# Side-chain edits at the interface between a nanobody and MlaB

The starting design was a 118-residue nanobody placed against a largely helical face of MlaB, a binding protein of the intermembrane phospholipid transport system of Gammaproteobacteria. All structures and outcomes described here are computational predictions, untested by experiment.

Target sequence: MSESLSWMQTGDTLALSGELDQDVLLPLWEMREEAVKGVTCIDLSRVSRVDTGGLALLLHLIDLAKKQGNNVTLQGVNDKVYTLAKLYNLPADVLPR

Starting design: QVQLVESGGGMVQPGGSLRLSCAASGFTLSDSLSSWVRRAPGKGPEWVSTISGSGGIRNYADSVKGRFTISRDNAKNTLYLQMNSLKPEDTALYYCAAFAFENMREHWGQGTQVTVSS

This is the structural model for those sequences.
């Protein structure tokens, strides 16, 4: 059973779970401003799959948090997410080491 | 109806400059992640540059850093690529692409040809 996308904010961390896939992004998109409120870290350790739509939304969330005055770093980046992020040359300040 | 229309391609000598434009209709570019992608003869697509919805994130392929600049005019709903110090290896069909959050779909233009030769 493939998992849909879910999220939970604990303190200043937004934890994402499931797939970051264009077919499941709409609920997070609709809640985007609340989801990133006060967030300085997005934890991807429970994200199993990312496509280009998922990466697009992730970048938008980072961008939205920055507009709210918060710099966001990514944590728990697995090999698939890292590979896709490197293809789009994401800034070093959002990627782990 | 969603549409992306590129323009501004052409033939230029090495060292020259061009500015590509991509006019979007049917969705708002500031609610998208927008990119330029190019395809050289006999090669697959190569990502060139991406701009986020607010413009706060702008990334470039290493092969074009320092020479190309991505930008967007929200009032005109138009994406740009300023290409300076052009080289023969920049010769390609340049596509405008956007992932639109309004419908969660990726959209592409028809491409505009850039040819850099003596």
């Amino acid at each position: 059973m493939s998992e849909s996308l879910s999220w939970m904010q604990t303190g200043d961390t937004l934890a994402l779970s499931g797939e970051l896939d264009q077919d499941v992004l709409l609920p997070l998109w609709e809640m985007r401003e609340e989801a990133v409120k006060g967030v300085t870290c997005i934890d991807l350790s429970r994200v199993s799959r990312v496509d280009t739509g998922g990466l697009a939304l992730l970048l938008h969330l980072i961008d939205l948090a920055k507009k709210q005055g918060n710099n966001v770093t990514l944590q728990g980046v697995n090999d698939k997410v890292y590979t896709l992020a490197k293809l789009y040359n994401l800034p070093a300040d959002v990627l782990p080491r | 109806q969603v549409q992306l229309v590129e323009s501004g391609g052409g033939m230029v000598q090495p060292g020259g400059s061009l500015r590509l434009s991509c006019a979007a209709s049917g969705f708002t570019l500031s609610d998208s992640l927008s990119s330029w992608v190019r395809r050289a003869p006999g090669k697959g697509p190569e990502w060139v540059s991406t701009i986020s919805g607010s413009g706060g994130i702008r990334n470039y392929a290493d092969s074009v850093k320092g020479r190309f600049t991505i930008s967007r005019d929200n009032a005109k709903n138009t994406l740009y690529l300023q290409m300076n110090s052009l080289k023969p290896e920049d010769t390609a069909l340049y596509y405008c692409a956007a992932f639109a959050f309004e419908n969660m779909r990726e959209h592409w233009g028809q491409g505009t040809q850039v040819t850099v030769s003596s």

Residues are numbered sequentially along each chain, not by an antibody scheme. The binder's CDR3 laid F99 against target Q22, L25, G53 and A56, F101 against target W29, A56, L57 and H60, and M104 against target L25, L26 and W29. In CDR1, L33 touched target A56 and L59. In CDR2, S52 and S54 hydrogen-bonded to target D63, while I57 rested on target L59 and I62. From the framework, W47 met target Y88 and N89, and the Y60 backbone hydrogen-bonded to target N89.

## 1. Candidate I57N

With I57N swapped in, the nanobody ended up a weaker predicted binder, and the starting design was retained. Isoleucine had covered target L59 and I62, whereas the asparagine variant could not be placed reliably. A polar amide is probably a poor partner for these aliphatic side chains.

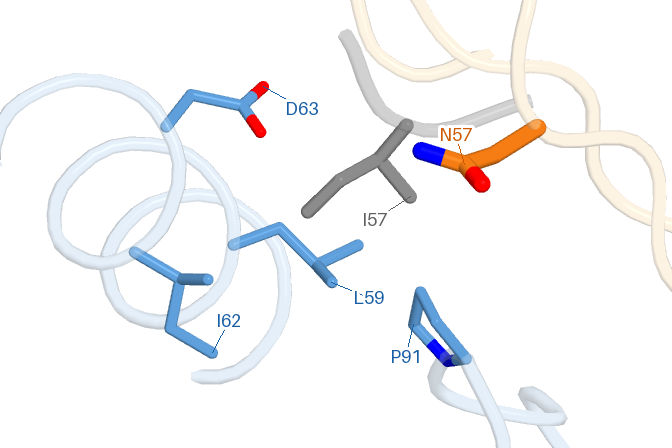
I57N with target L59, I62, D63 and P91, showing the old side chain in gray, the new one in orange and target residues in blue. These views use one predicted model apiece and draw its polar contacts as dashes; the discussion ignores those that don't recur across predictions.

## 2. Candidate S35W/S52N

In the case of S35W/S52N, predicted binding improved, and both edits were carried forward. Binder S35 had made no consistent contact, but tryptophan reached target T52 and Y88. Binder N52 only grazed target D63, losing the serine's hydrogen bond, and binder S54 and I57 also gave up contacts. Burial of the indole may have outweighed these losses, although the edits were not tested separately.

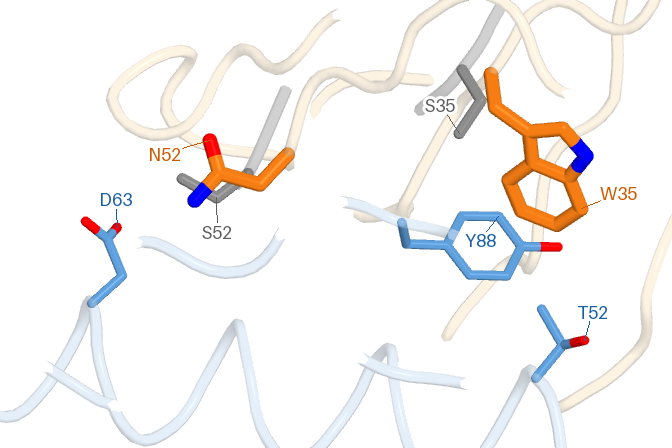
S35W/S52N with target T52, D63 and Y88.

## 3. Candidate F99L

The F99L substitution greatly reduced predicted affinity and was discarded. The phenyl ring had lain against target Q22, L25, G53 and A56; with leucine, no dependable binding mode emerged. Hydrophobicity alone seemed insufficient, perhaps because a flat ring better fits the shallow surface over a helical glycine.

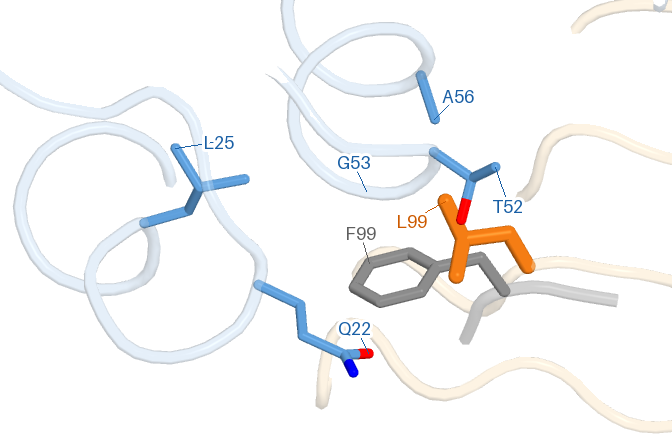
F99L with target Q22, L25, T52, G53 and A56.

## 4. Candidate F99A/F101R

Once the binder acquired F99A/F101R, the modelled complex was far less stable, and neither edit was kept. The nanobody adopted another pose, in which A99 had no steady partner and R101 lay against target N89, away from the patch around target W29. Exchanging both rings for a methyl group and a charge probably removed the loop's hydrophobic anchor.

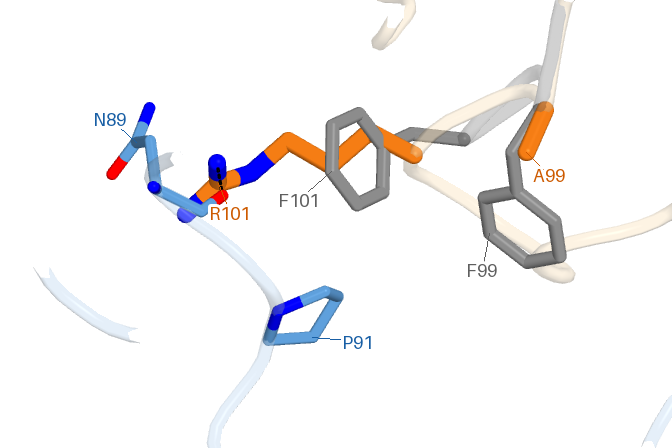
F99A/F101R with target N89 and P91, the old binder superimposed on the new pose.

## 5. Candidate F101M/M104T

Modelled next was F101M/M104T, which appeared to impair binding and was set aside. Binder M101 kept target W29, A56 and L57 but lost H60, while binder T104 kept target L25 but lost L26 and W29. Hydrogen bonds were both gained and lost elsewhere. Thinner coverage of this nonpolar patch, through either edit, may explain the decline.

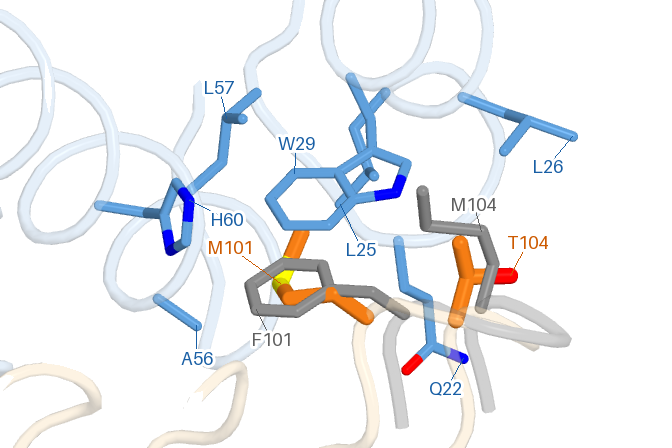
F101M/M104T with target L25, L26, W29, A56, L57 and H60.

## 6. Candidate R58Y

Per the model, R58Y enhanced recognition of the target, and it joined S35W/S52N in the best design so far. Arginine had had no steady contact, and tyrosine only brushed target P91. Elsewhere, binder R105 came to rest on target Q22, and the binder's Y60 backbone lost its bond to target N89. These small changes do not clearly explain the gain.

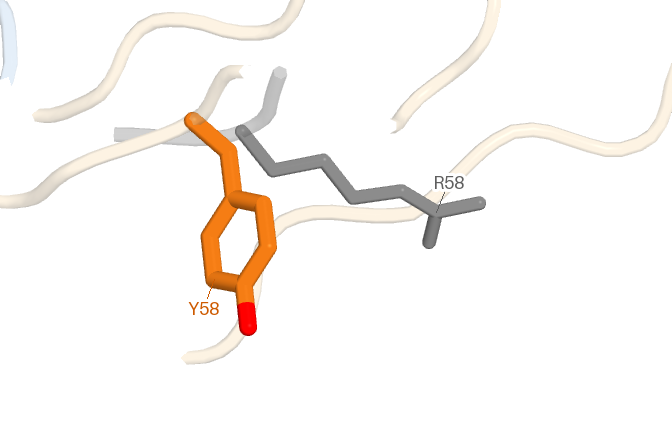
R58Y, with no target residue near enough to be drawn.

## 7. Candidate N59F/M104N

Swapping in N59F/M104N gave a stronger predicted binder, and both edits were carried forward. Binder N59 had hydrogen-bonded to the target's N89 backbone and touched target N89, L90 and P91. Phenylalanine forfeited the bond, kept the packing and added target L59. Binder N104 retained only target L25, while binder N52 gained a hydrogen bond to target D63. The ring plausibly suited its leucine- and proline-lined site, although this pair cannot apportion the credit.

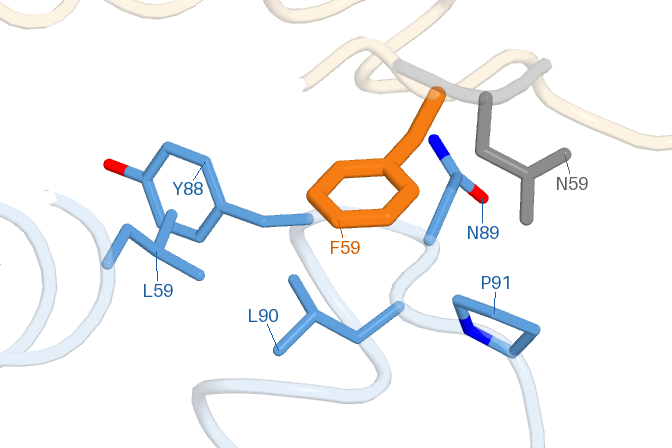
N59F with target L59, Y88, N89, L90 and P91.

## 8. Candidate W35V

When the binder acquired W35V, the complex was predicted to be much less stable, so tryptophan stayed. The indole had spanned target T52 and Y88, and the valine variant had no trustworthy placement. Valine, like the original serine, is probably too short to cross this gap.

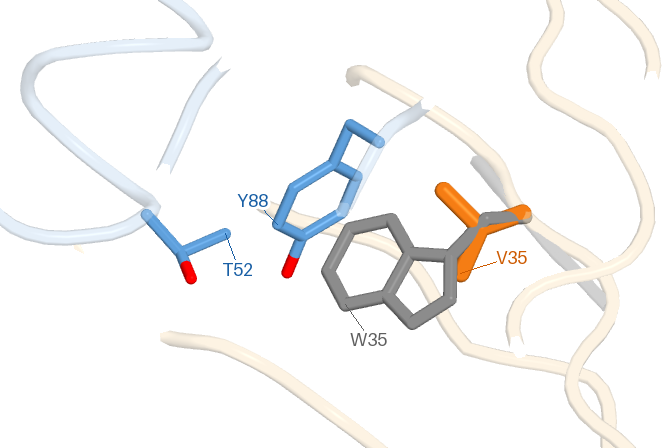
W35V with target T52 and Y88, the variant superimposed on the earlier design's pose.

## 9. Candidate G56S/F59N

The pair modelled here, G56S/F59N, appeared to impair binding severely and was dropped. Binder S56 hydrogen-bonded to target D63, which glycine had only skimmed. Binder N59 recovered its bond to the target's N89 backbone but lacked the ring's contacts with target L59 and L90. The added hydrogen bonds may not have repaid the lost nonpolar burial, or replacing glycine may have strained CDR2.

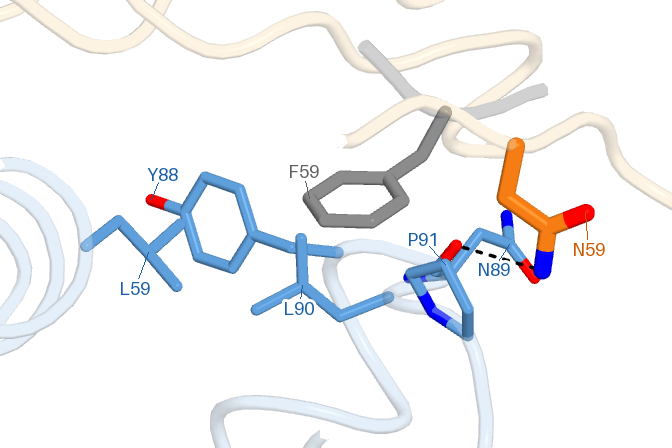
F59N with target L59, Y88, N89, L90 and P91.

## 10. Candidate L33V/T50L

With L33V/T50L, predicted recognition of the target was strongly impaired, and neither edit was retained. The shorter binder V33 held target A56 but no longer reached target L59. Binder L50 did touch that leucine, whereas threonine had only grazed target Y88. Binder W35 and W47 both lost target Y88, suggesting that the reshaped surface disturbed the neighbouring aromatic packing.

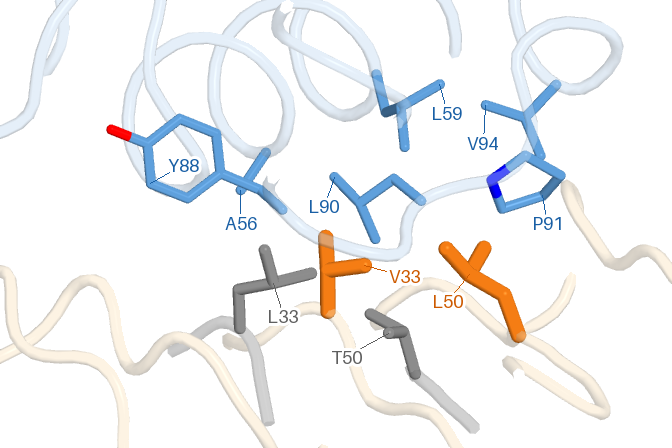
L33V/T50L with target A56, L59, Y88, L90, P91 and V94.

## 11. Candidate F101V

As for F101V, computed binding suffered, and phenylalanine was kept. The ring had fitted among target W29, A56, L57 and H60, whereas valine found no lasting contact and the nanobody sat differently. A short, branched side chain probably cannot fill this site.

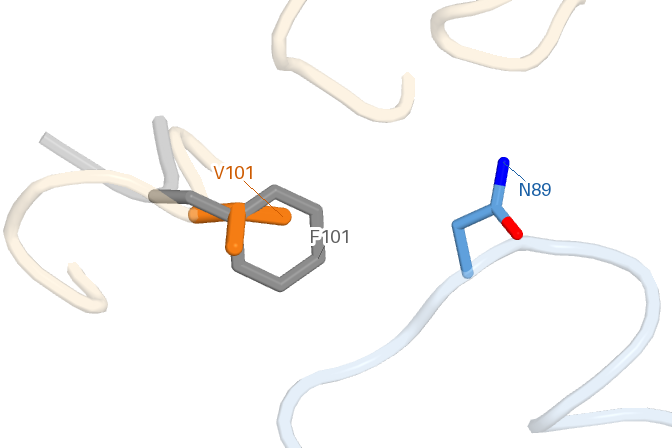
F101V with target N89, the old binder superimposed on the new pose.

## 12. Candidate E106R

Per the model, E106R sharply impaired recognition of the target, and it was rejected. The binder's glutamate had rested against target T52, while the arginine variant gave no convincing pose. Greater length or reversed charge could be responsible, but that modest contact does not explain so large a loss.

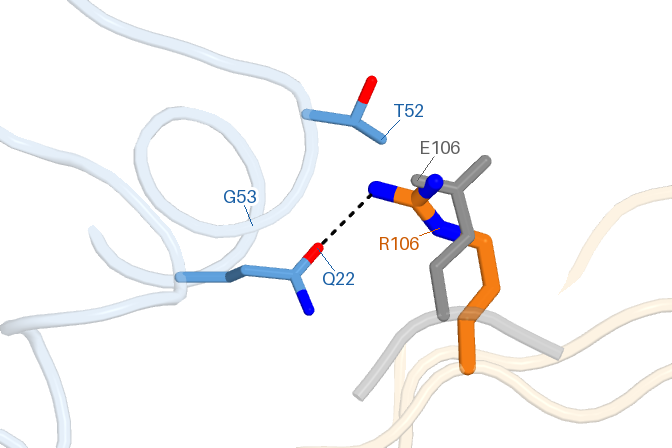
E106R with target Q22, T52 and G53.

## 13. Candidate N104D

Swapping in N104D left a weaker predicted binder, so asparagine remained. Binder N104 had touched target L25. In a different pose, the aspartate hydrogen-bonded through its backbone to target K66 and lay near the like-charged target D93. The cost of burying a charge beside leucine may have disfavored the earlier arrangement.

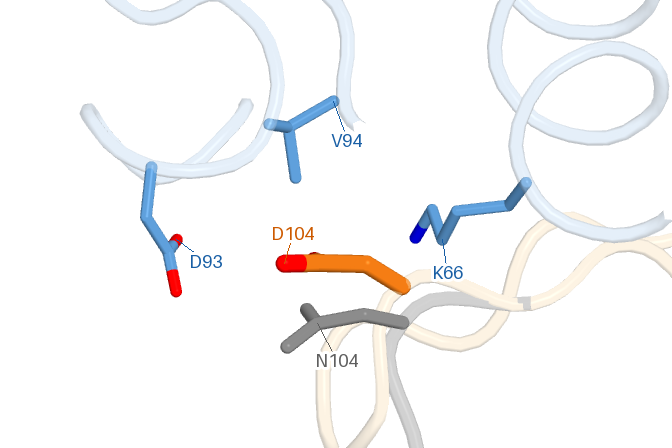
N104D with target K66, D93 and V94, the old binder superimposed on the new pose.

## 14. Candidate F99T

With the binder carrying F99T, the computed complex was far less stable, and the edit was discarded. The ring's contacts with target Q22, L25, G53 and A56 disappeared, the pose changed, and threonine found no steady partner. Together with the leucine result, this suggested a need for a broad aromatic face.

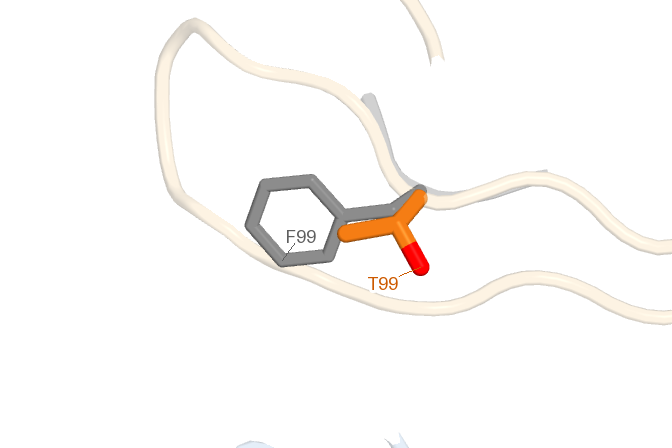
F99T, the old binder superimposed on the new pose, with no target residue near enough to be drawn.

## 15. Candidate G56N/I57Y

When G56N/I57Y was modelled, it appeared to weaken binding greatly, and it was not kept. Binder G56 had skimmed target D63 and binder I57 had lain on target L59 and D63, but the variant could not be positioned with confidence. This stretch of CDR2 may have little room for larger side chains, or may depend on glycine's flexibility.

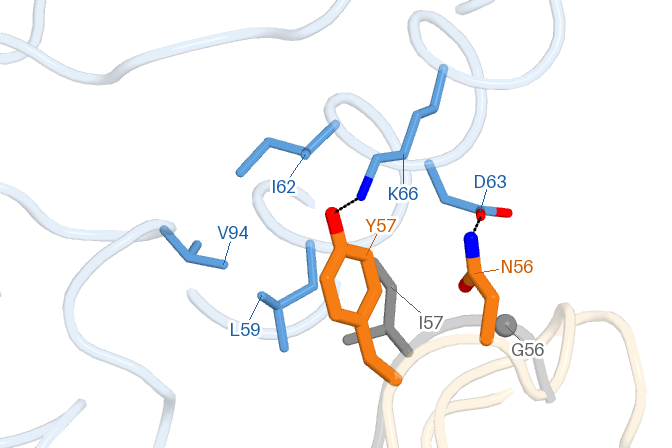
G56N/I57Y with target L59, I62, D63, K66 and V94.

## 16. Candidate F59M/R105N

The F59M/R105N substitutions greatly reduced predicted affinity and were dropped. Binder M59 touched target Y88 instead of the ring's site among target L59, N89, L90 and P91. Binder R105 had formed a salt bridge with target D23, whereas asparagine merely brushed target Q22. Either loss could have mattered, and new hydrogen bonds between binder N104 and target Q22 apparently did not compensate.

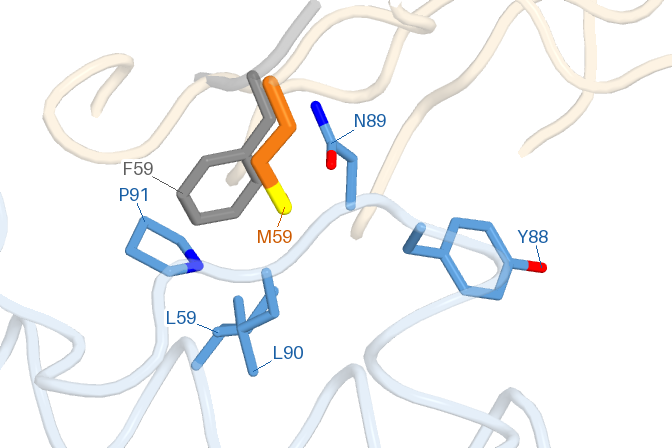
F59M with target L59, Y88, N89, L90 and P91.

## 17. Candidate S34L/F59N

In the case of S34L/F59N, predicted binding suffered badly, leaving the best design so far unchanged. Binder position 34 made no steady target contact as either residue. Binder N59 again traded packing against target L59 and L90 for a bond to the target's N89 backbone. The resemblance to candidate 9 pointed to the ring's importance, although leucine could also have disturbed the nanobody's interior.

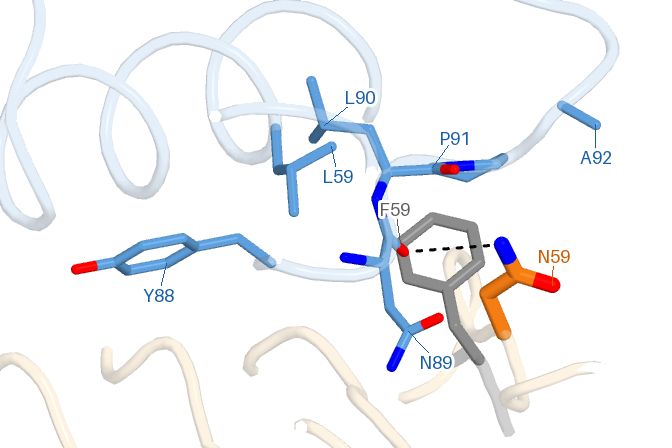
F59N with target L59, Y88, N89, L90, P91 and A92.

## 18. Candidate F101L/N103Q

According to the model, F101L/N103Q impaired recognition of the target, and it was set aside. Binder L101 reached the same target residues as phenylalanine, and binder position 103 stayed without a steady partner. The pose shifted, however, and binder L33, W35 and W47 lost target L59, Y88 and L87, respectively. Leucine may have preserved local contacts at the expense of the wider fit.

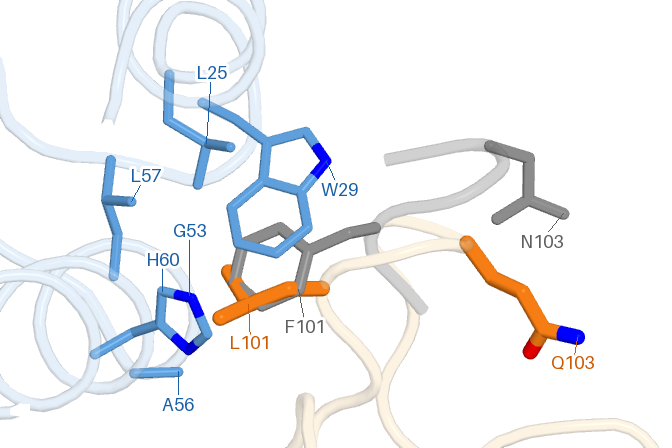
F101L/N103Q with target L25, W29, G53, A56, L57 and H60.

## 19. Candidate F101L/R105H

With F101L/R105H swapped in, the nanobody ended up a much weaker predicted binder, and neither edit was kept. Leucine again retained the ring's partners, but binder H105 lost the salt bridge to target D23 and only grazed target Q22. CDR2 also shed contacts with target L59 and D63. The steeper decline than in candidate 18 suggested that the shorter, mostly neutral histidine replaced arginine poorly.

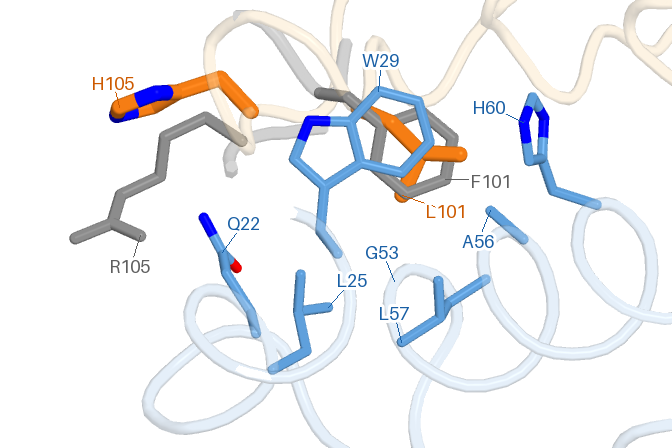
F101L/R105H with target Q22, L25, W29, G53, A56, L57 and H60.

## The final design and what MlaB favors

The best design overall came from candidate 7. It carried S35W/S52N/R58Y/N59F/M104N and was predicted to bind far better than the starting design, with a confidently modelled interface.

Final design: QVQLVESGGGMVQPGGSLRLSCAASGFTLSDSLSWWVRRAPGKGPEWVSTINGSGGIYFYADSVKGRFTISRDNAKNTLYLQMNSLKPEDTALYYCAAFAFENNREHWGQGTQVTVSS

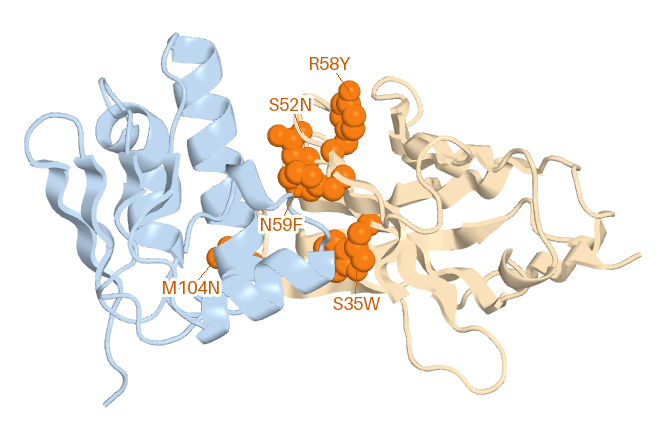
The whole final complex, with the target in pale blue, the binder in pale orange and side chains that differ from the start as orange spheres.

The predictions favor aromatic side chains spread across the target's helices and the adjoining loop. Single edits gave the clearest support to binder F99 over target G53 and A56, binder F101 beside target W29 and H60, and binder W35 against target T52 and Y88. Paired edits also pointed to binder F59 among target L59, L90 and P91. Binder L33, W47 and I57 completed this nonpolar surface.

Around it, the predictions favor polar partners for the target's acids: binder R105 for target D23, and binder N52 and S54 for target D63. They also prefer tyrosine to arginine at binder position 58, for reasons the contacts left unclear. They argue against shrinking the aromatic anchors, trading their packing for hydrogen bonds, making binder position 57 polar, or placing aspartate at binder position 104 or arginine at 106.